Client: A methionine on one of the target's helices sits in the thick of this site. The target is a phage gp6-like head-tail connector protein from Peptoanaerobacter stomatis, and the binder is a 70-residue minibinder.

Target: MFKVDYSYYKNEYGGKLSEGEFRPLCISACSLVDMYTFNRIKSDNVIDEVKNAVCELVDFINARTDEKIISSEKIGQGSVTYDTKYEKSLDNSAYDIVRKHLIHTGLMYRGK

Starting binder: SRAAVRAILIRAAVYVRHIEHGDGVPDDIRSLVQQMEDVVRRGELRYLSPEQRRRFRYYLRVIQEYLRAQ

This is the structural model for those sequences.
Amino acid sequence: MFKVDYSYYKNEYGGKLSEGEFRPLCISACSLVDMYTFNRIKSDNVIDEVKNAVCELVDFINARTDEKIISSEKIGQGSVTYDTKYEKSLDNSAYDIVRKHLIHTGLMYRGK
Amino acid sequence: SRAAVRAILIRAAVYVRHIEHGDGVPDDIRSLVQQMEDVVRRGELRYLSPEQRRRFRYYLRVIQEYLRAQ
């Protein structure tokens, strides 16, 4: 999995998290970018658009760490049936962030 | 830390959505399962709200069952 340095986040992107806050979130952000780009990003060629997508995802994840989950999962006490709105919203928002930065890079083509 | 656990929850939520839609499976899904199991083992679910804990356990079960079927 590719990496994005804290120095880029702080000095180039202008992010406001400390290094200790950034590092655990960056792992998840890089994983999400890899998923949406089908693992096309090579560790020896991480372009700025990818770094910016990761940095914005870090801030997105940070904003969600204290967010309350709202769900319509009230059916069946012995079996939880989840309304998928929360997961869909997270996926759509994360995808939109990545797409904004990477749409013109060719990294997001499905299966081709 | 609390932020790290919640970041794992958010990543797991997105992975489960992709599993359920038959989309591409992320290569690091085995690493994610290990991280989630470590969270449980270390008692770090205490950092999550009751609703978040229920979702965390649900996502963990979905990902584990997916891997078993491979």

How do they meet?

Consultant: That methionine, target M35, touches binder V14, Y15, H18 and P26. The binder's first helix runs along a largely hydrophobic surface, while its third reaches target I69, Y82 and E87. All structures and changes in binding here are computed, not measured.

Client: What does V14N+R54I do?

Consultant: Predicted affinity is much lower. V14, in the first helix, packs against target L32, M35, L90 and D91, whereas polar N14 holds no lasting contact. The binder docks differently, with position 54 in the third helix trading a salt bridge to target E73 for packing on L32, L90 and A94. The hydrophobic patch seems to attract the new isoleucine instead.

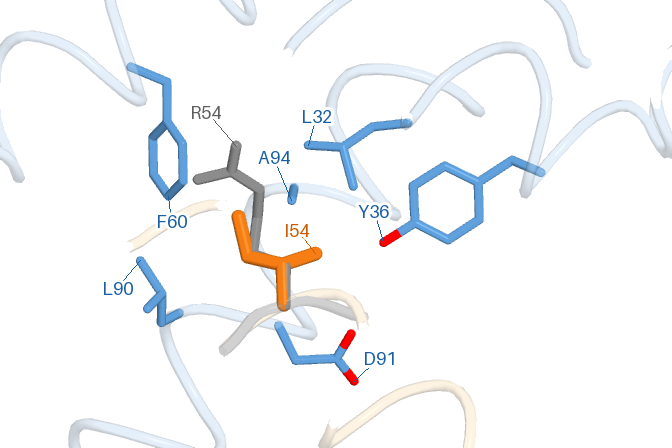
R54I near target L32, L90 and A94, with the old binder laid onto the new pose, the old side chain gray, the new orange and target residues blue. These views use one predicted model apiece and draw its polar contacts as dashes; the text follows the consensus of the predictions, so the two can differ.

Client: And V14E+P26L?

Consultant: It is expected to hurt badly, and no reliable binding mode emerges. Glutamate puts a charge among the target's leucines and beside its acidic D91, while the loop loses the proline resting on target M35. Either could be responsible.

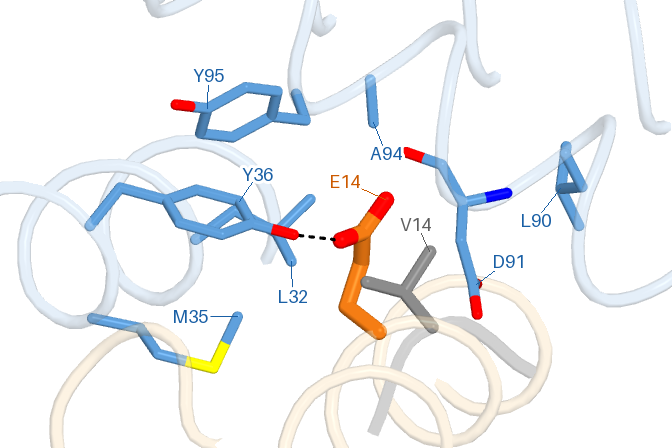
V14E beside target L32, M35, L90 and D91.

Client: How does I10W+R17E+D23Q fare?

Consultant: It underperforms heavily in silico. In the first helix, I10 touches target I61, R64 and L90; tryptophan spreads to L32, F60, E87, D91 and A94, and the binder shifts. E17 pairs with target K88 in place of arginine's bridge to D91, and loop residue 23 loses its faint touch on target R110. Broader contact at position 10 does not rescue this combination.

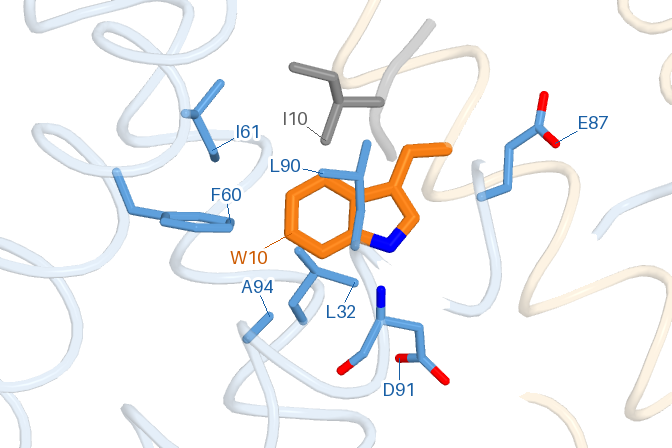
I10W among target L32, F60, I61, L90 and A94.

Client: What about I10V alone?

Consultant: Predicted affinity is essentially unchanged, and the starting design stays. The shorter valine keeps target I61 but lets go of R64 and L90, suggesting that isoleucine's extra reach contributes little.

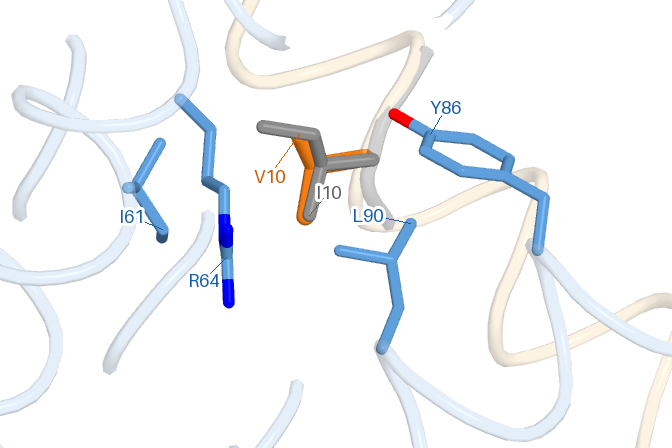
I10V near target I61, R64 and L90.

Client: What comes of V14K+E51D+R54L?

Consultant: It is expected to be a much weaker binder, with no dependable placement. Lysine brings charge into V14's hydrophobic seat, leucine cannot keep R54's bridge to target E73, and the third-helix acid lying on target I69 is shortened. Their effects cannot be separated here.

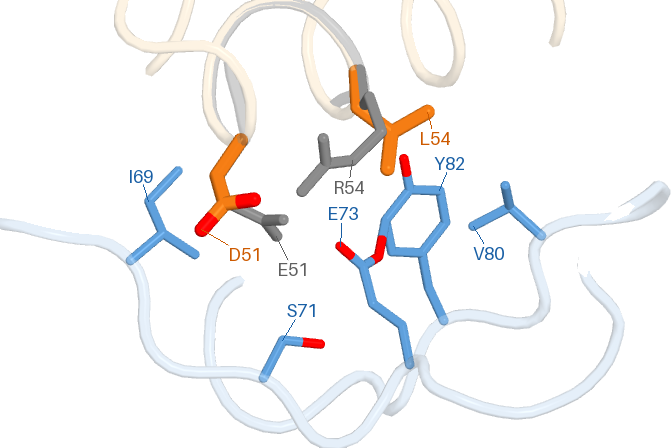
R54L and E51D near target I69 and E73, with the variant laid onto the earlier pose.

Client: And H18L+R55M?

Consultant: Predicted affinity falls sharply, and the docking becomes uncertain. H18, in the first helix, packs on target M35 and Y36 and hydrogen-bonds to D91. R55, in the third, lies against target I69 and Y82, hydrogen-bonds to S71 and pairs with E87. Nonpolar replacements cannot supply those polar links, which may explain the drop.

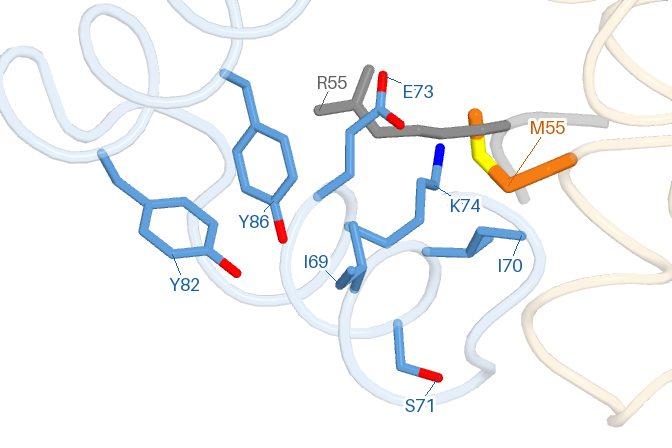
R55M near target I69, S71 and Y82.

Client: What does V14H do by itself?

Consultant: It is expected to hurt greatly, leaving no credible complex. This isolates position 14: a larger, polar ring probably fits poorly where valine nestles among target L32, M35 and L90.

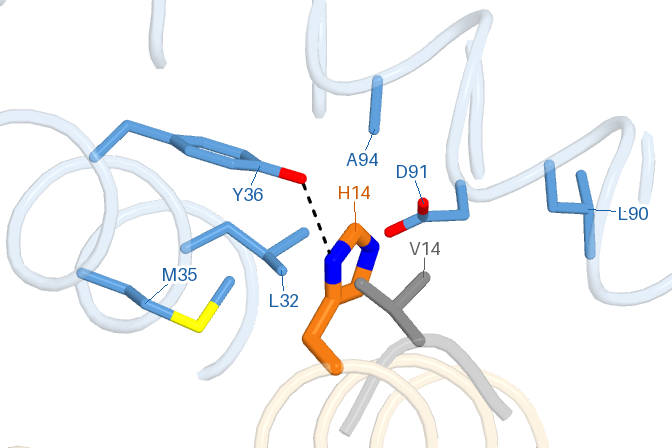
V14H beside target L32, M35 and L90.

Client: And V14W?

Consultant: It too underperforms by a wide margin in silico, without a settled pose. Tryptophan is hydrophobic, so greasiness alone is insufficient. Together, the substitutions here suggest that valine's seat needs something both compact and nonpolar.

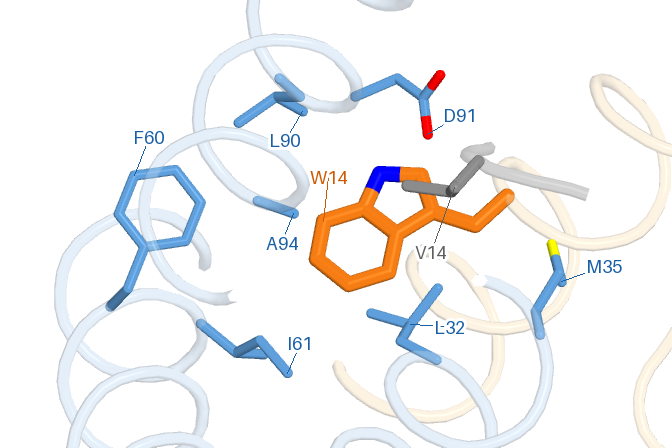
V14W among target L32, M35, F60 and L90.

Client: How about A7E+Q52H?

Consultant: Predicted affinity is far lower, and no trustworthy arrangement appears. A7 brings the first helix close to target L25, with a backbone hydrogen bond to S28, so glutamate may be too long there. Q52's packing on target I69, from the third helix, is also at stake.

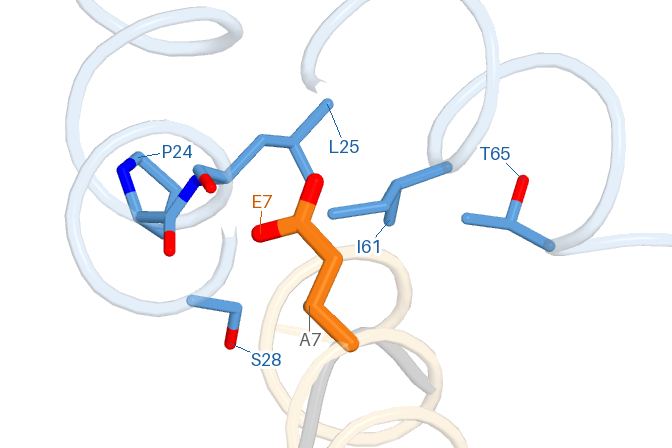
A7E near target L25 and S28, with the variant laid onto the earlier pose.

Client: What happens with D28S+Y59H?

Consultant: It outperforms the start in silico and becomes the best design so far. In the second helix, serine gives up D28's hydrogen bond to target S31, and neighboring D27 leaves target N39. In the third, H59 keeps tyrosine's packing and hydrogen bond with target E87. Binder A13 gains target Y86 and E87, and R55 reaches the backbone of target D83. That side may sit more snugly, though neither substitution can be credited alone.

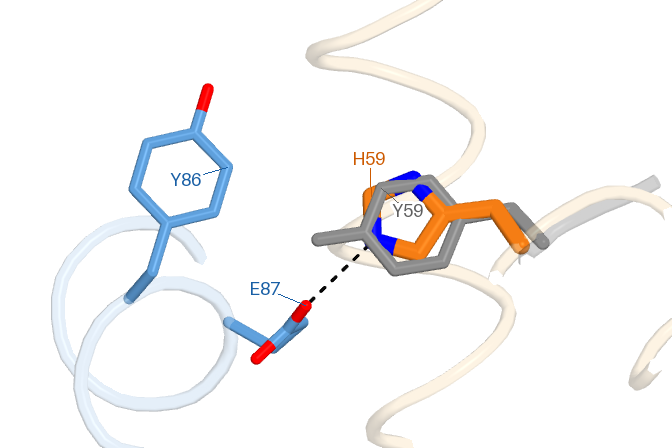
Y59H beside target Y86 and E87.

Client: And adding E51D to that?

Consultant: It is expected to help, so it is carried forward. Either acid packs on target I69, and binder R17 actually loses its bridge to target D91. The contacts do not explain the gain.

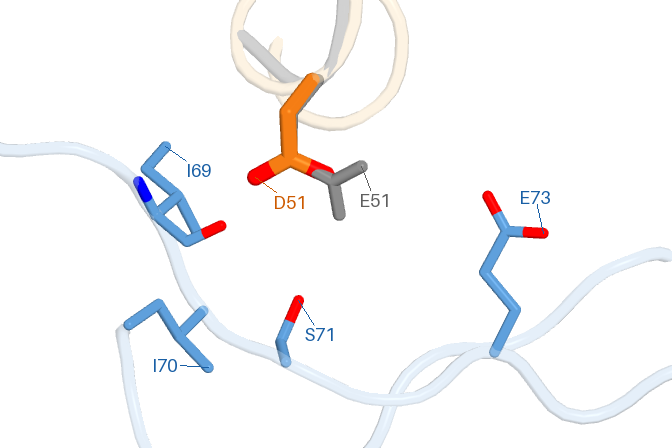
E51D near target I69, S71 and E73.

Client: What about I8F+H18P+Y58W?

Consultant: It is expected to be a far weaker binder, with no convincing pose. Proline removes H18's hydrogen bond to target D91 and could distort the first helix. Extra bulk also arrives at I8, which only grazes target S28, and at Y58, which rests on target Y82 from the third helix.

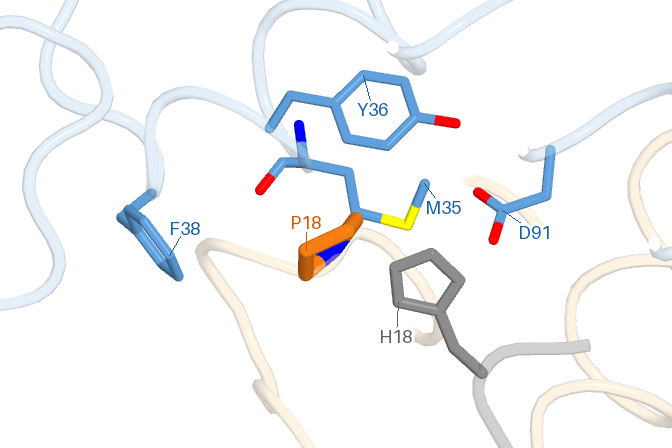
H18P near target M35, Y36 and D91, with the variant laid onto the earlier pose.

Client: How does H21R do?

Consultant: Predicted affinity is lower. H21, late in the first helix, has no persistent contact. Arginine forms a salt bridge with target D91 but also approaches positively charged target R110, and binder D51 slips off target I69. Repulsion may outweigh the new pairing.

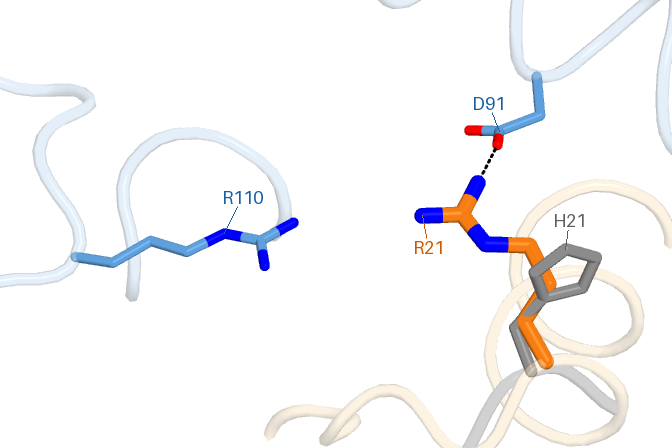
H21R with target D91 and R110.

Client: And A3R+D51E?

Consultant: This variant underperforms severely in silico. A3, early in the first helix, just brushes target P24 and L25; arginine packs on L25, pairs with E21 and hydrogen-bonds to N62. Position 51 moves from target I69 to S71. Meanwhile binder A7 loses target L25, and A13 and R55 lose target Y86, so the new polar contacts may come at the cost of close packing.

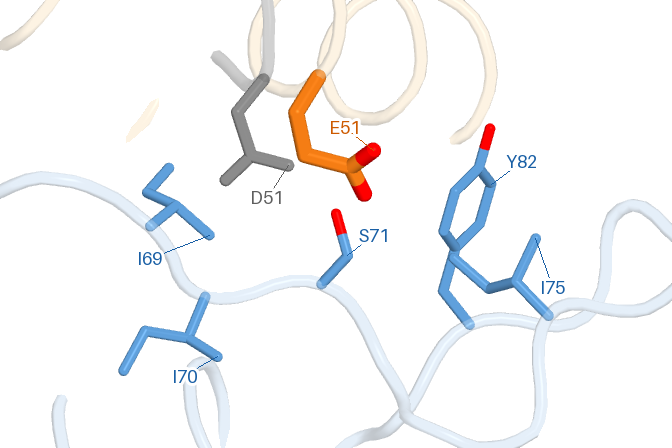
D51E near target I69 and S71.

Client: What of A3R+V25L+Y58R?

Consultant: Predicted affinity is again much lower. R3 reaches target E21 and N62, loop residue L25 newly grazes target M35, and R58 swaps packing on target Y82 for a bridge to E87. The binder shifts, and A7 loses target L25 and S28. Both A3R variants disturb A7, hinting that a long residue at position 3 pries the helix away.

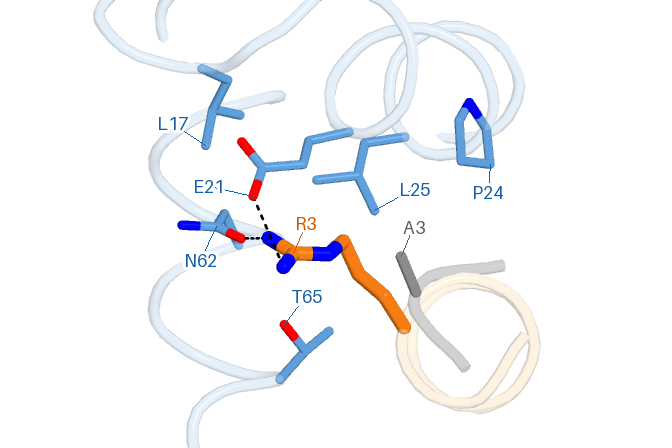
A3R near target E21, L25 and N62.

Client: And E37R+Y58R?

Consultant: It is expected to hurt substantially. Position 37, in the second helix, goes from no stable contact to a bridge with target E87, while R58 abandons target Y82 and finds no steady partner. The binder moves, taking A13 off target Y86 and E87, and V14 off M35. The added bridge apparently cannot repay the lost packing.

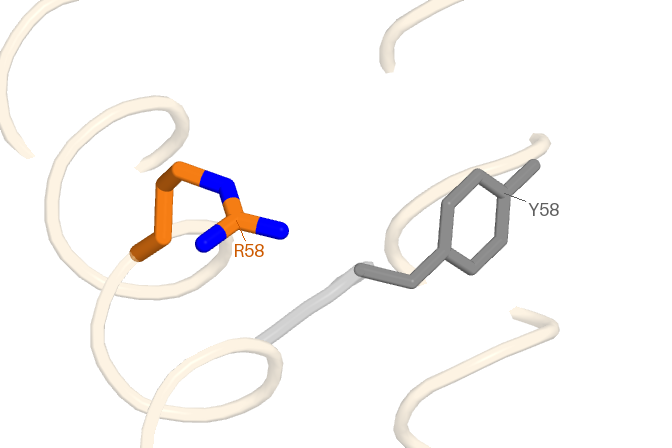
Y58R, with the old binder laid onto the new pose and no target residue close enough to draw.

Client: What does R6Q+A13R+R54K give?

Consultant: A much weaker binder is predicted, with its position unresolved. In the first helix, R6 holds target T65 and pairs with D66, a bridge that neutral glutamine cannot make. Arginine may crowd A13's close fit against target Y86 and E87. K54 at least retains the charge that pairs with target E73.

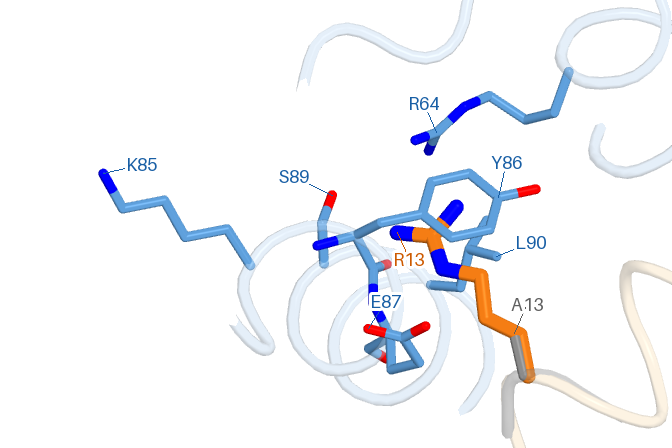
A13R near target Y86 and E87, with the variant laid onto the earlier pose.

Client: How about A4E+R55I+Y58F?

Consultant: Predicted affinity drops steeply, and no firm pose is found. Isoleucine cannot reproduce R55's links to target S71, D83 and E87, a plausible cause. But glutamate also adds charge where A4 skims target P24, and the ring on target Y82 loses its hydroxyl.

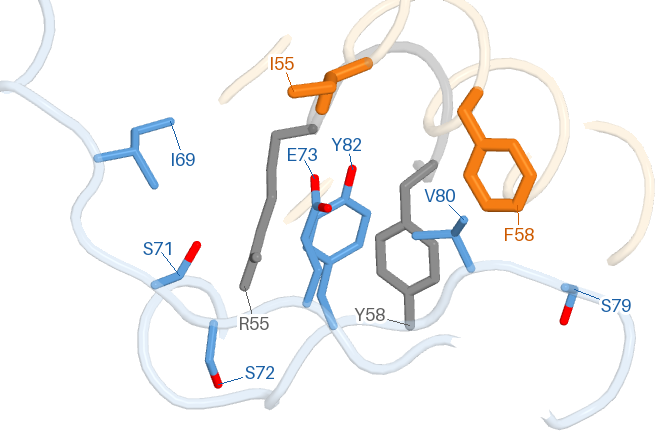
R55I and Y58F near target I69, S71 and Y82, with the variant laid onto the earlier pose.

Client: And I10F+R11A+D51E?

Consultant: It is expected to be a stronger binder and becomes the best design so far. F10 keeps target I61 and L90, leaves R64, and reaches L32, F60 and A94. Next door, alanine only skims target S28 and L32, where arginine packs on S28 and S31. Position 51 leaves target I69 and lightly touches T81 and Y82. The binder shifts: L9 gains target Y82, V14 trades target M35 for Y36, and R6 loses its bridge to target D66. Phenylalanine plausibly fills the hydrophobic pocket while alanine makes room, but no variant isolates either.

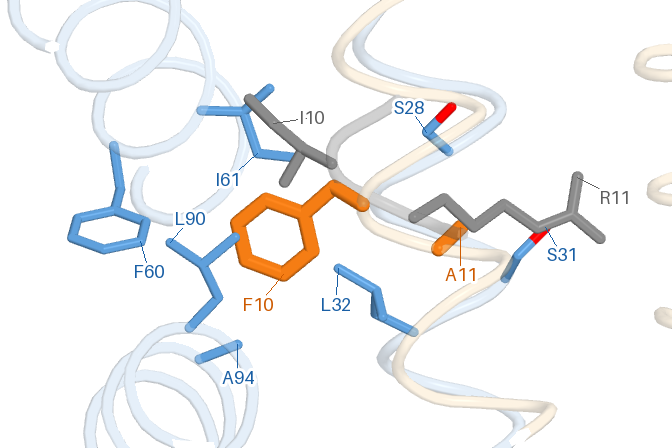
I10F and R11A among target S28, L32, F60, I61, L90 and A94.

Client: Which design comes out on top overall?

Consultant: That one, with far higher predicted affinity than the start and a confidently modelled interface. It carries I10F+R11A+D28S+Y59H, with position 51 back at glutamate.

Final binder: SRAAVRAILFAAAVYVRHIEHGDGVPDSIRSLVQQMEDVVRRGELRYLSPEQRRRFRYHLRVIQEYLRAQ

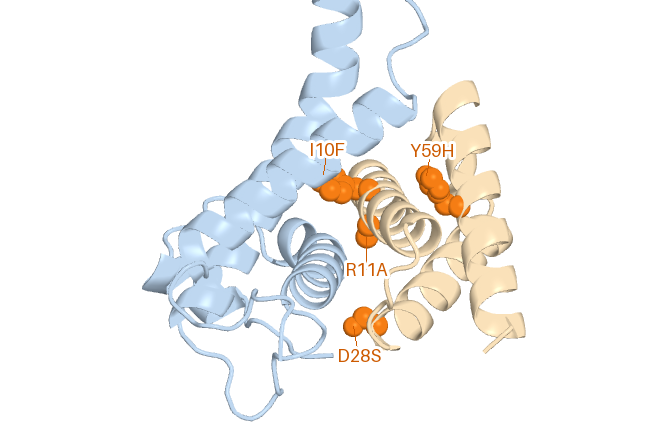
The final complex, with the target pale blue, the binder pale orange and side chains differing from the start as orange spheres.

Client: So what does this target want from a binder?

Consultant: The predictions favor a closely fitted first helix. The clearest requirement is a compact, nonpolar valine at 14, against target L32. Phenylalanine at 10 suits the pocket of target L32, F60, I61, L90 and A94, at least alongside alanine at 11. Small residues at 3, 7 and 13 appear preferable, though that evidence comes from combined substitutions.

Around this core, the favored design places Y15, H18 and P26 on target M35, pairs R17 with target D91, and sets R55 and H59 against target E87, with R55 also on Y82. The predictions argue against bulk or polarity at 14, arginine at 21 near target R110 and, less certainly, nonpolar replacements at 18 and 55 or new salt bridges that displace close packing.